# Editing a minibinder against a CdiI immunity protein

The target is a CdiI immunity protein domain-containing protein from Myxococcota, possibly a single domain of it.

Target sequence: MNTRDERLRQFFGGSFHQDWDAEGAASWQDVIKHYAATVPRPLVVGIRNDLEEWLNESANDESQNLPPSFGCDYDPRSDGFTERQWVSQIVAELDRLLQN

Starting binder: MTITGIRLTEWGKRYTLYVFLRDGDDEWVYQFRMTEDEFRDIARRVGLGDYTPEQIRELHRENPDVWERIRAVL

All structures here are models, and every effect on binding is predicted from them rather than measured.

## Lys13 to His, Arg14 to Gln, Gln31 to Phe

Binder Lys13, in a loop, grazes target Glu23, while Arg14 on strand 2 hydrogen-bonds to target His17. On strand 3, Gln31 rests on target Gly14 and hydrogen-bonds to Ser15.

The variant ranks far lower than the starting design, which remains the incumbent. No reliable complex emerges. Phenylalanine cannot reproduce glutamine's hydrogen bond, but any of the three edits could be responsible.

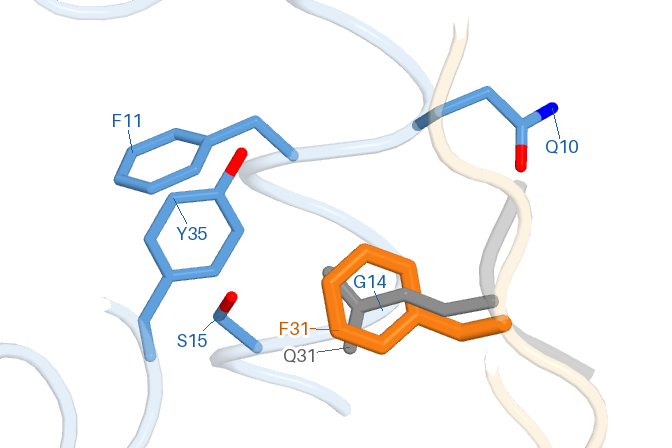
Binder Gln31 to Phe near target Gly14 and Ser15, with the old side chain gray, the new one orange and target residues blue. Only one of the repeated predictions is pictured each time, with dashes for its possible hydrogen bonds; the text counts only contacts that most of the models share.

## Phe20 to Pro, Glu27 to Ile, Gln31 to Tyr

Binder Phe20, on strand 2, lies against target Val39, Pro40 and Leu43. Glu27 on strand 3 shares Leu43, and Gln31 meets target Gly14 and Ser15.

Predicted affinity is much lower, and the binder's placement is uncertain. Proline lacks the backbone NH used in strand pairing, so it may disturb the sheet as well as removing an aromatic contact.

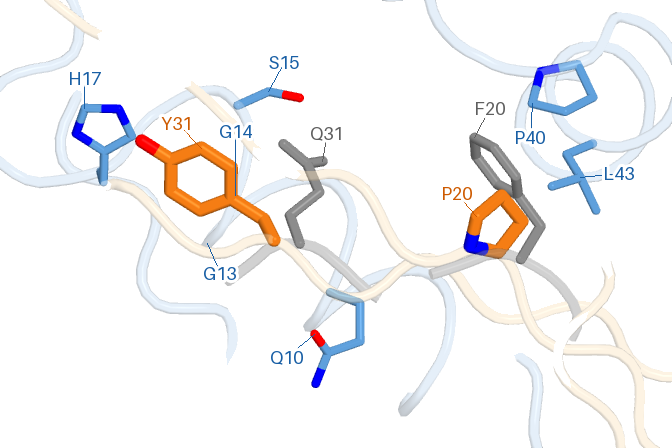
Binder Gln31 to Tyr and Phe20 to Pro, with target Gly14, Ser15, Pro40 and Leu43.

## Trp11 to Leu, Phe20 to Tyr, Val29 to Leu

On strand 1, binder Trp11 covers target Asp30, Val31 and His34. Phe20 and strand 3's Val29 share target Val39 and Leu43, with Phe20 also reaching Pro40.

These edits are predicted to weaken binding greatly, leaving no trustworthy pose. Each looks conservative, but together they shrink one hydrophobic contact, add a hydroxyl to another and reshape a third, perhaps spoiling the fit.

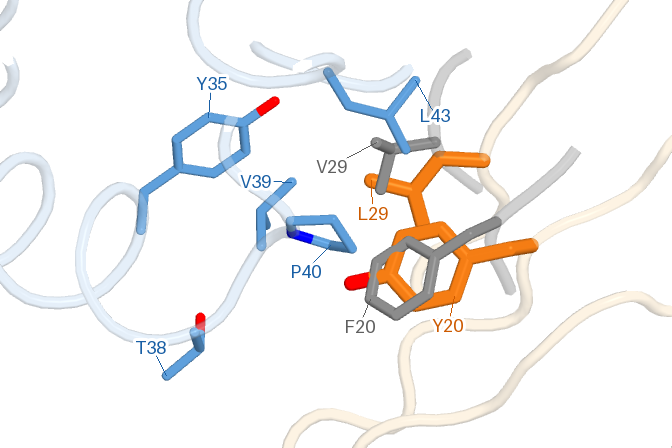
Binder Phe20 to Tyr and Val29 to Leu, beside target Val39, Pro40 and Leu43.

## Arg14 to Glu, Val29 to Arg

Binder Arg14 supplies the hydrogen bond to target His17, and Val29 nestles against target Val39 and Leu43.

The pair ranks far worse, with no dependable docking. Burying arginine's charge among hydrophobic side chains would be costly, and the charge reversal at position 14 may add to the damage.

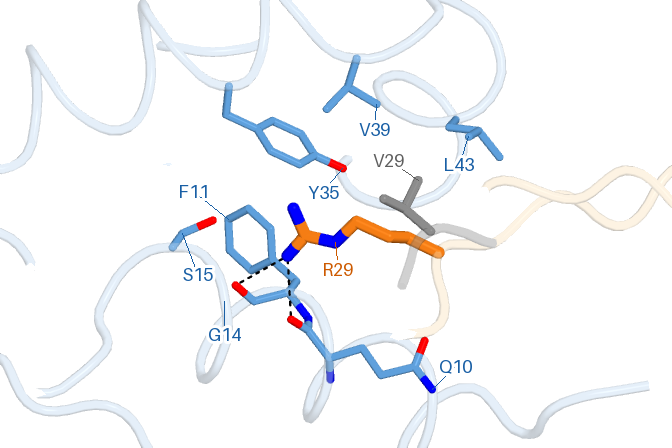
Binder Val29 to Arg near target Tyr35, Val39 and Leu43.

## Lys13 to Gly, Val29 to Ile, Arg61 to Glu

Binder Lys13 only brushes target Glu23, Val29 contacts target Val39 and Leu43, and Arg61 in helix 2 has no lasting partner on the target.

Predicted affinity is essentially unchanged, so the incumbent stays. Ile29 keeps both contacts and adds target Ile47, while Gly13 and Glu61 make no stable ones. Isoleucine probably fits because it shares valine's hydrophobic, beta-branched character.

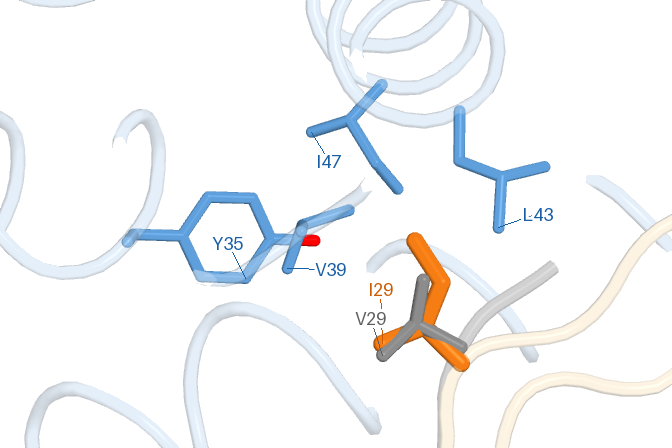
Binder Val29 to Ile among target Val39, Leu43 and Ile47.

## Glu27 to Ile, Gln31 to Tyr

Binder Glu27 leans on target Leu43, and Gln31 pairs with target Ser15 beside Gly14.

This variant ranks far lower and cannot be placed with confidence. The same two edits therefore suffice for a large drop without the earlier proline. A bulky ring may crowd the target at position 31, though Ile27 could also contribute.

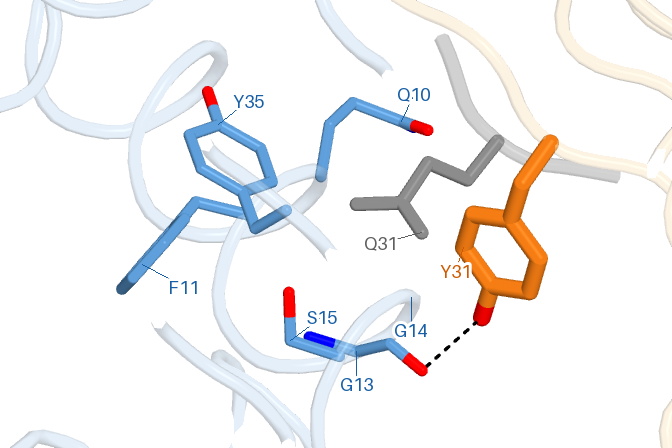
Binder Gln31 to Tyr near target Gln10, Gly14 and Ser15.

## Glu27 to Tyr, Trp28 to Met, Tyr30 to Leu

All three binder positions lie on strand 3. Glu27 touches target Leu43, Trp28 meets target Thr3 and Arg7, and Tyr30 rests on target Gln10.

The edits are predicted to improve binding, and the variant becomes the incumbent. Tyr27 lies against target Arg7, Leu43, Gly46 and Ile47, hydrogen-bonding to Arg7, Asp50 and the backbone of Gly46 and Ile47. Met28 contacts target Glu6 and Arg7, Leu30 retains Gln10, and binder Val29 gains target Tyr35. Tyrosine's ring and hydroxyl plausibly suit this partly hydrophobic, partly polar site, but the credit belongs to the set.

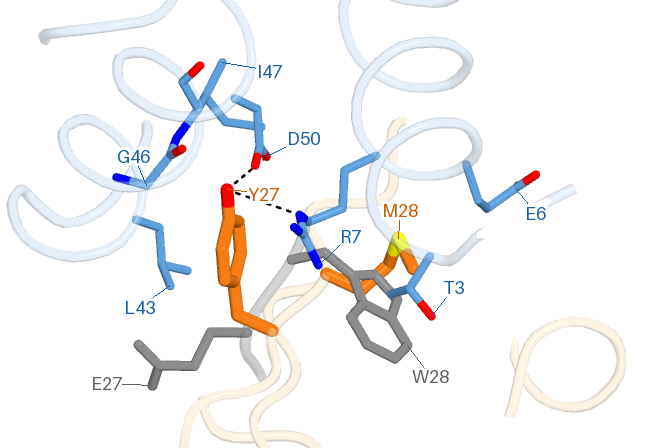
Binder Glu27 to Tyr and Trp28 to Met, with target Glu6, Arg7, Leu43 and Asp50.

## Tyr18 to Asn, Val29 to Ala, Leu30 to Val

Binder Tyr18, on strand 2, spans target Tyr35, Thr38 and Val39. Val29 touches target Tyr35, Val39 and Leu43, and Leu30 touches Gln10.

With all three shortened, predicted affinity is far lower. Asn18 keeps only target Thr38 and Ala29 only Val39, although Val30 still reaches Gln10. Binder Arg33 also loses a salt bridge to target Asp19. Thinner hydrophobic packing is the likely cost.

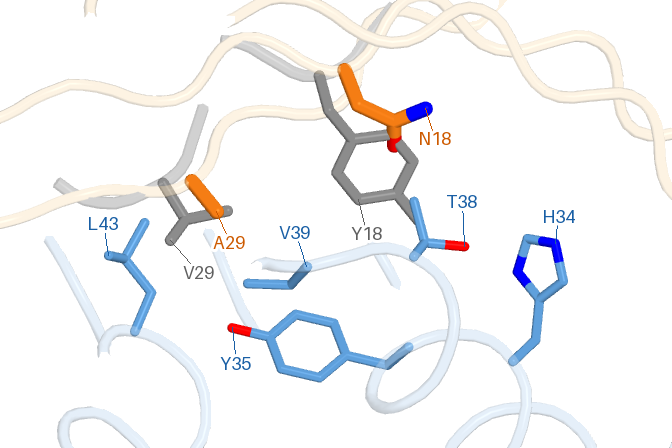
Binder Val29 to Ala and Tyr18 to Asn, facing target Tyr35, Thr38, Val39 and Leu43.

## Tyr18 to Leu, Tyr27 to Phe, Gln31 to Glu

Binder Tyr18 covers target Tyr35, Thr38 and Val39. Tyr27 makes its hydrogen bonds around target Arg7 and Asp50, and Gln31 makes one to Ser15.

The combination is predicted to impair binding severely, and no convincing pose is found. It removes a ring at 18, deletes a hydroxyl at 27 and swaps an amide for a charge at 31. Their effects cannot be separated.

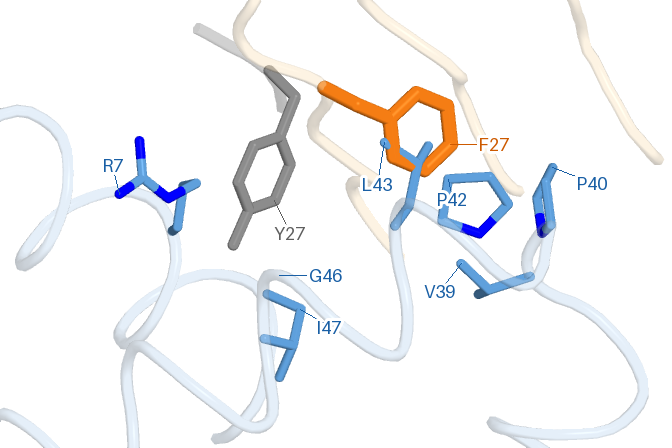
Binder Tyr27 to Phe near target Arg7, Leu43 and Ile47, with the variant laid onto the earlier design's pose.

## Tyr27 to Leu, Arg33 to Ile

Binder Tyr27 links target Arg7 and Asp50 with the Leu43 to Ile47 stretch. Arg33, on strand 3, lies against target His17, hydrogen-bonds to it and forms a salt bridge with Asp19.

The variant ranks about level with the incumbent and is not kept. Leu27 touches only target Leu43, Ile33 sits on target Gly14 and His17, and binder Trp11 gains a hydrogen bond to target Trp20's backbone. The contacts do not readily explain the tie: either the lost polar bonds are worth little or the gains offset them.

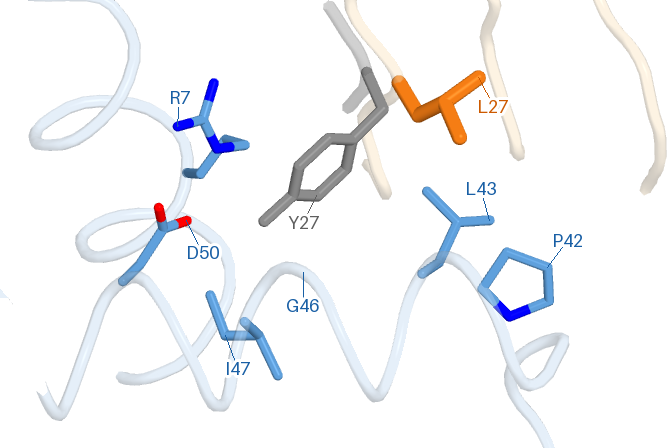
Binder Tyr27 to Leu, with target Arg7, Leu43 and Asp50.

## Lys13 to Pro, Phe20 to Ala, Gln31 to His

Binder Lys13 contacts target Glu23, Phe20 covers target Val39, Pro40 and Leu43, and Gln31 adjoins target Gly14 and Ser15.

The result ranks much worse, with the binding mode unresolved. Alanine probably leaves the hydrophobic patch underfilled, histidine may not reproduce glutamine's geometry, and proline could distort the loop.

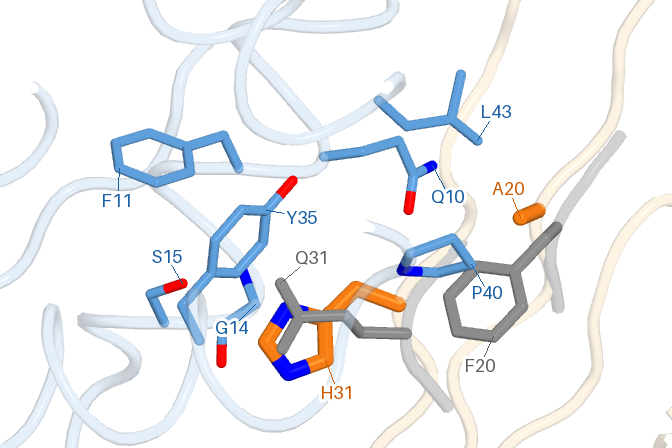
Binder Gln31 to His and Phe20 to Ala, near target Gly14, Ser15, Pro40 and Leu43.

## Lys13 to Arg, Val73 to Phe

Binder Lys13 sits against target Glu23, whereas Val73 in helix 3 makes no consistent contact with the target.

Predicted affinity is higher, making this the new incumbent. Arg13 lies along target Glu23, and their backbones form a hydrogen bond. Binder Arg14 gains a salt bridge to the same glutamate, and Phe73 reaches target Glu6. Closer engagement of the acidic loop and the ring's longer reach may both help.

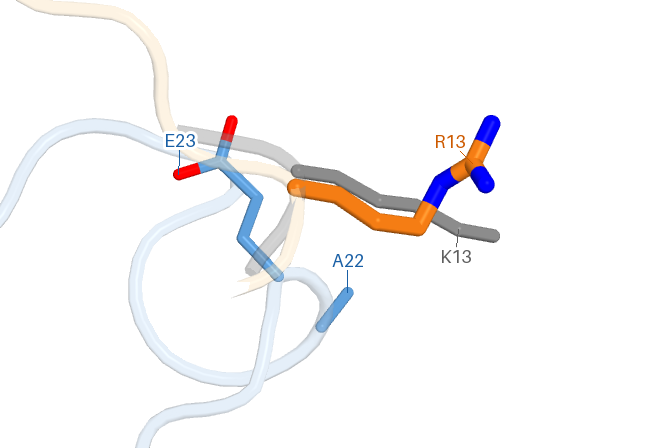
Binder Lys13 to Arg beside target Ala22 and Glu23.

## Trp11 to Ala, Arg69 to Tyr

Binder Trp11 spreads over target Ala25, Asp30, Val31 and His34. Arg69, in helix 3, has no regular target partner.

This variant ranks lower and is set aside. Ala11 touches only target Glu23, Tyr69 finds no steady contact, and binder Arg14 loses its hold on target Trp20. Binder Gln31 gains hydrogen bonds to target Gln10, but these apparently cannot make up for the missing indole.

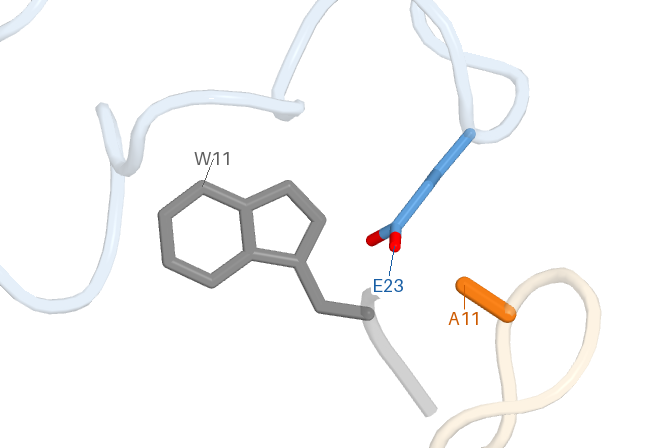
Binder Trp11 to Ala near target Glu23, with the old binder laid onto the new pose.

## Thr9 to Asp, Glu58 to Arg, Asn63 to Phe

Binder Thr9, on strand 1, touches target His34 and Thr38. Neither Glu58 in helix 2 nor Asn63 in a loop engages the target steadily.

Together the edits are predicted to strengthen binding, and all three pass into the incumbent. Asp9 hydrogen-bonds to target His34, and binder Gln31 adds backbone hydrogen bonds with target Gln10, although binder Arg33 loses its salt bridge. A carboxylate suits histidine, so Asp9 is a plausible contributor. Arg58 and Phe63 make no lasting target contacts but could act indirectly.

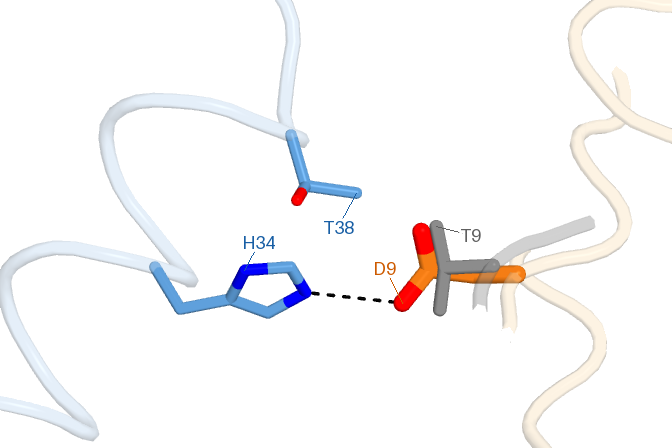
Binder Thr9 to Asp beside target His34 and Thr38.

## Tyr27 to Leu, Gln31 to Arg

Binder Tyr27 holds its network around target Arg7 and Asp50, while Gln31 engages target Gln10, Gly14 and Ser15.

The variant ranks far lower. Leu27 touches only target Pro42 and Leu43. Arg31 keeps Gly14 and Ser15 and reaches target Tyr35 and the backbone of Phe11, but loses the bonds to Gln10. Binder Arg22, Val29 and Phe73 each lose a contact too. Since Leu27 was tolerated earlier, Arg31 is the stronger suspect, though the accompanying edits differ.

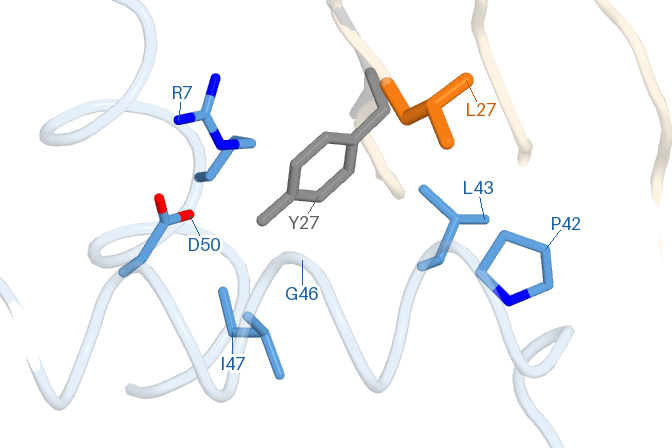
Binder Tyr27 to Leu, with target Arg7, Pro42, Leu43 and Asp50.

## Met28 to Ser, Phe73 to Lys

Binder Met28 lies across target Glu6 and Arg7, and Phe73 also rests on Glu6.

These edits are predicted to weaken binding, so the incumbent stands. Ser28 hydrogen-bonds to target Asn2, Lys73 just skims target Gln10, and binder Gln31 loses a bond to Gln10's backbone. Even these charged target residues seem to favor nonpolar cover along their side chains.

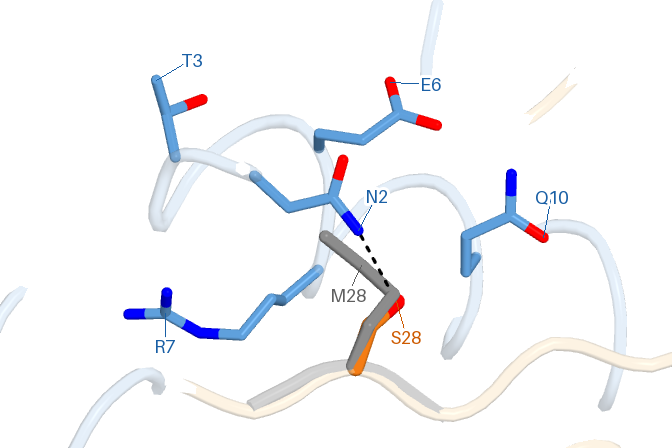
Binder Met28 to Ser near target Asn2, Glu6 and Arg7.

## The final design

The best design ranks far higher than the start and has a confidently predicted interface. It carries Thr9 to Asp, Lys13 to Arg, Glu27 to Tyr, Trp28 to Met, Tyr30 to Leu, Glu58 to Arg, Asn63 to Phe and Val73 to Phe.

Final binder: MTITGIRLDEWGRRYTLYVFLRDGDDYMVLQFRMTEDEFRDIARRVGLGDYTPEQIRRLHREFPDVWERIRAFL

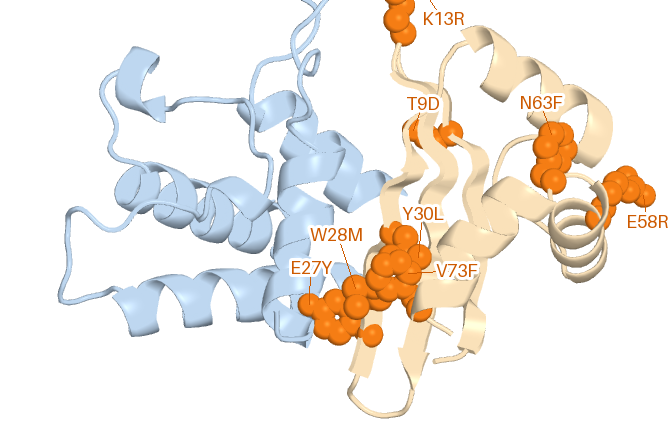
The final complex, with the target pale blue, the binder pale orange and side chains that differ from the start as orange spheres.

## What this target wants

The predictions favor a binder sheet with hydrophobic side chains over target Tyr35, Thr38, Val39, Pro40 and Leu43: tyrosine at binder position 18, phenylalanine at 20, and valine or isoleucine at 29. They also favor tryptophan at 11, covering target Asp30, Val31 and His34.

Glutamine is preferred at binder position 31, against target Gln10, Gly14 and Ser15. Every variant replacing it ranks far lower, though none changes it alone. Binder Tyr27 makes many contacts, yet appears more negotiable, since leucine ties with it when paired with Ile33.

Around the edges, the favored combinations put binder Asp9 by target His34, Arg13 by target Glu23, Leu30 on target Gln10, and Met28 and Phe73 on target Glu6. The predictions argue against shrinking the large hydrophobic side chains, putting a charge at binder position 29, or placing a ring or charge at 31.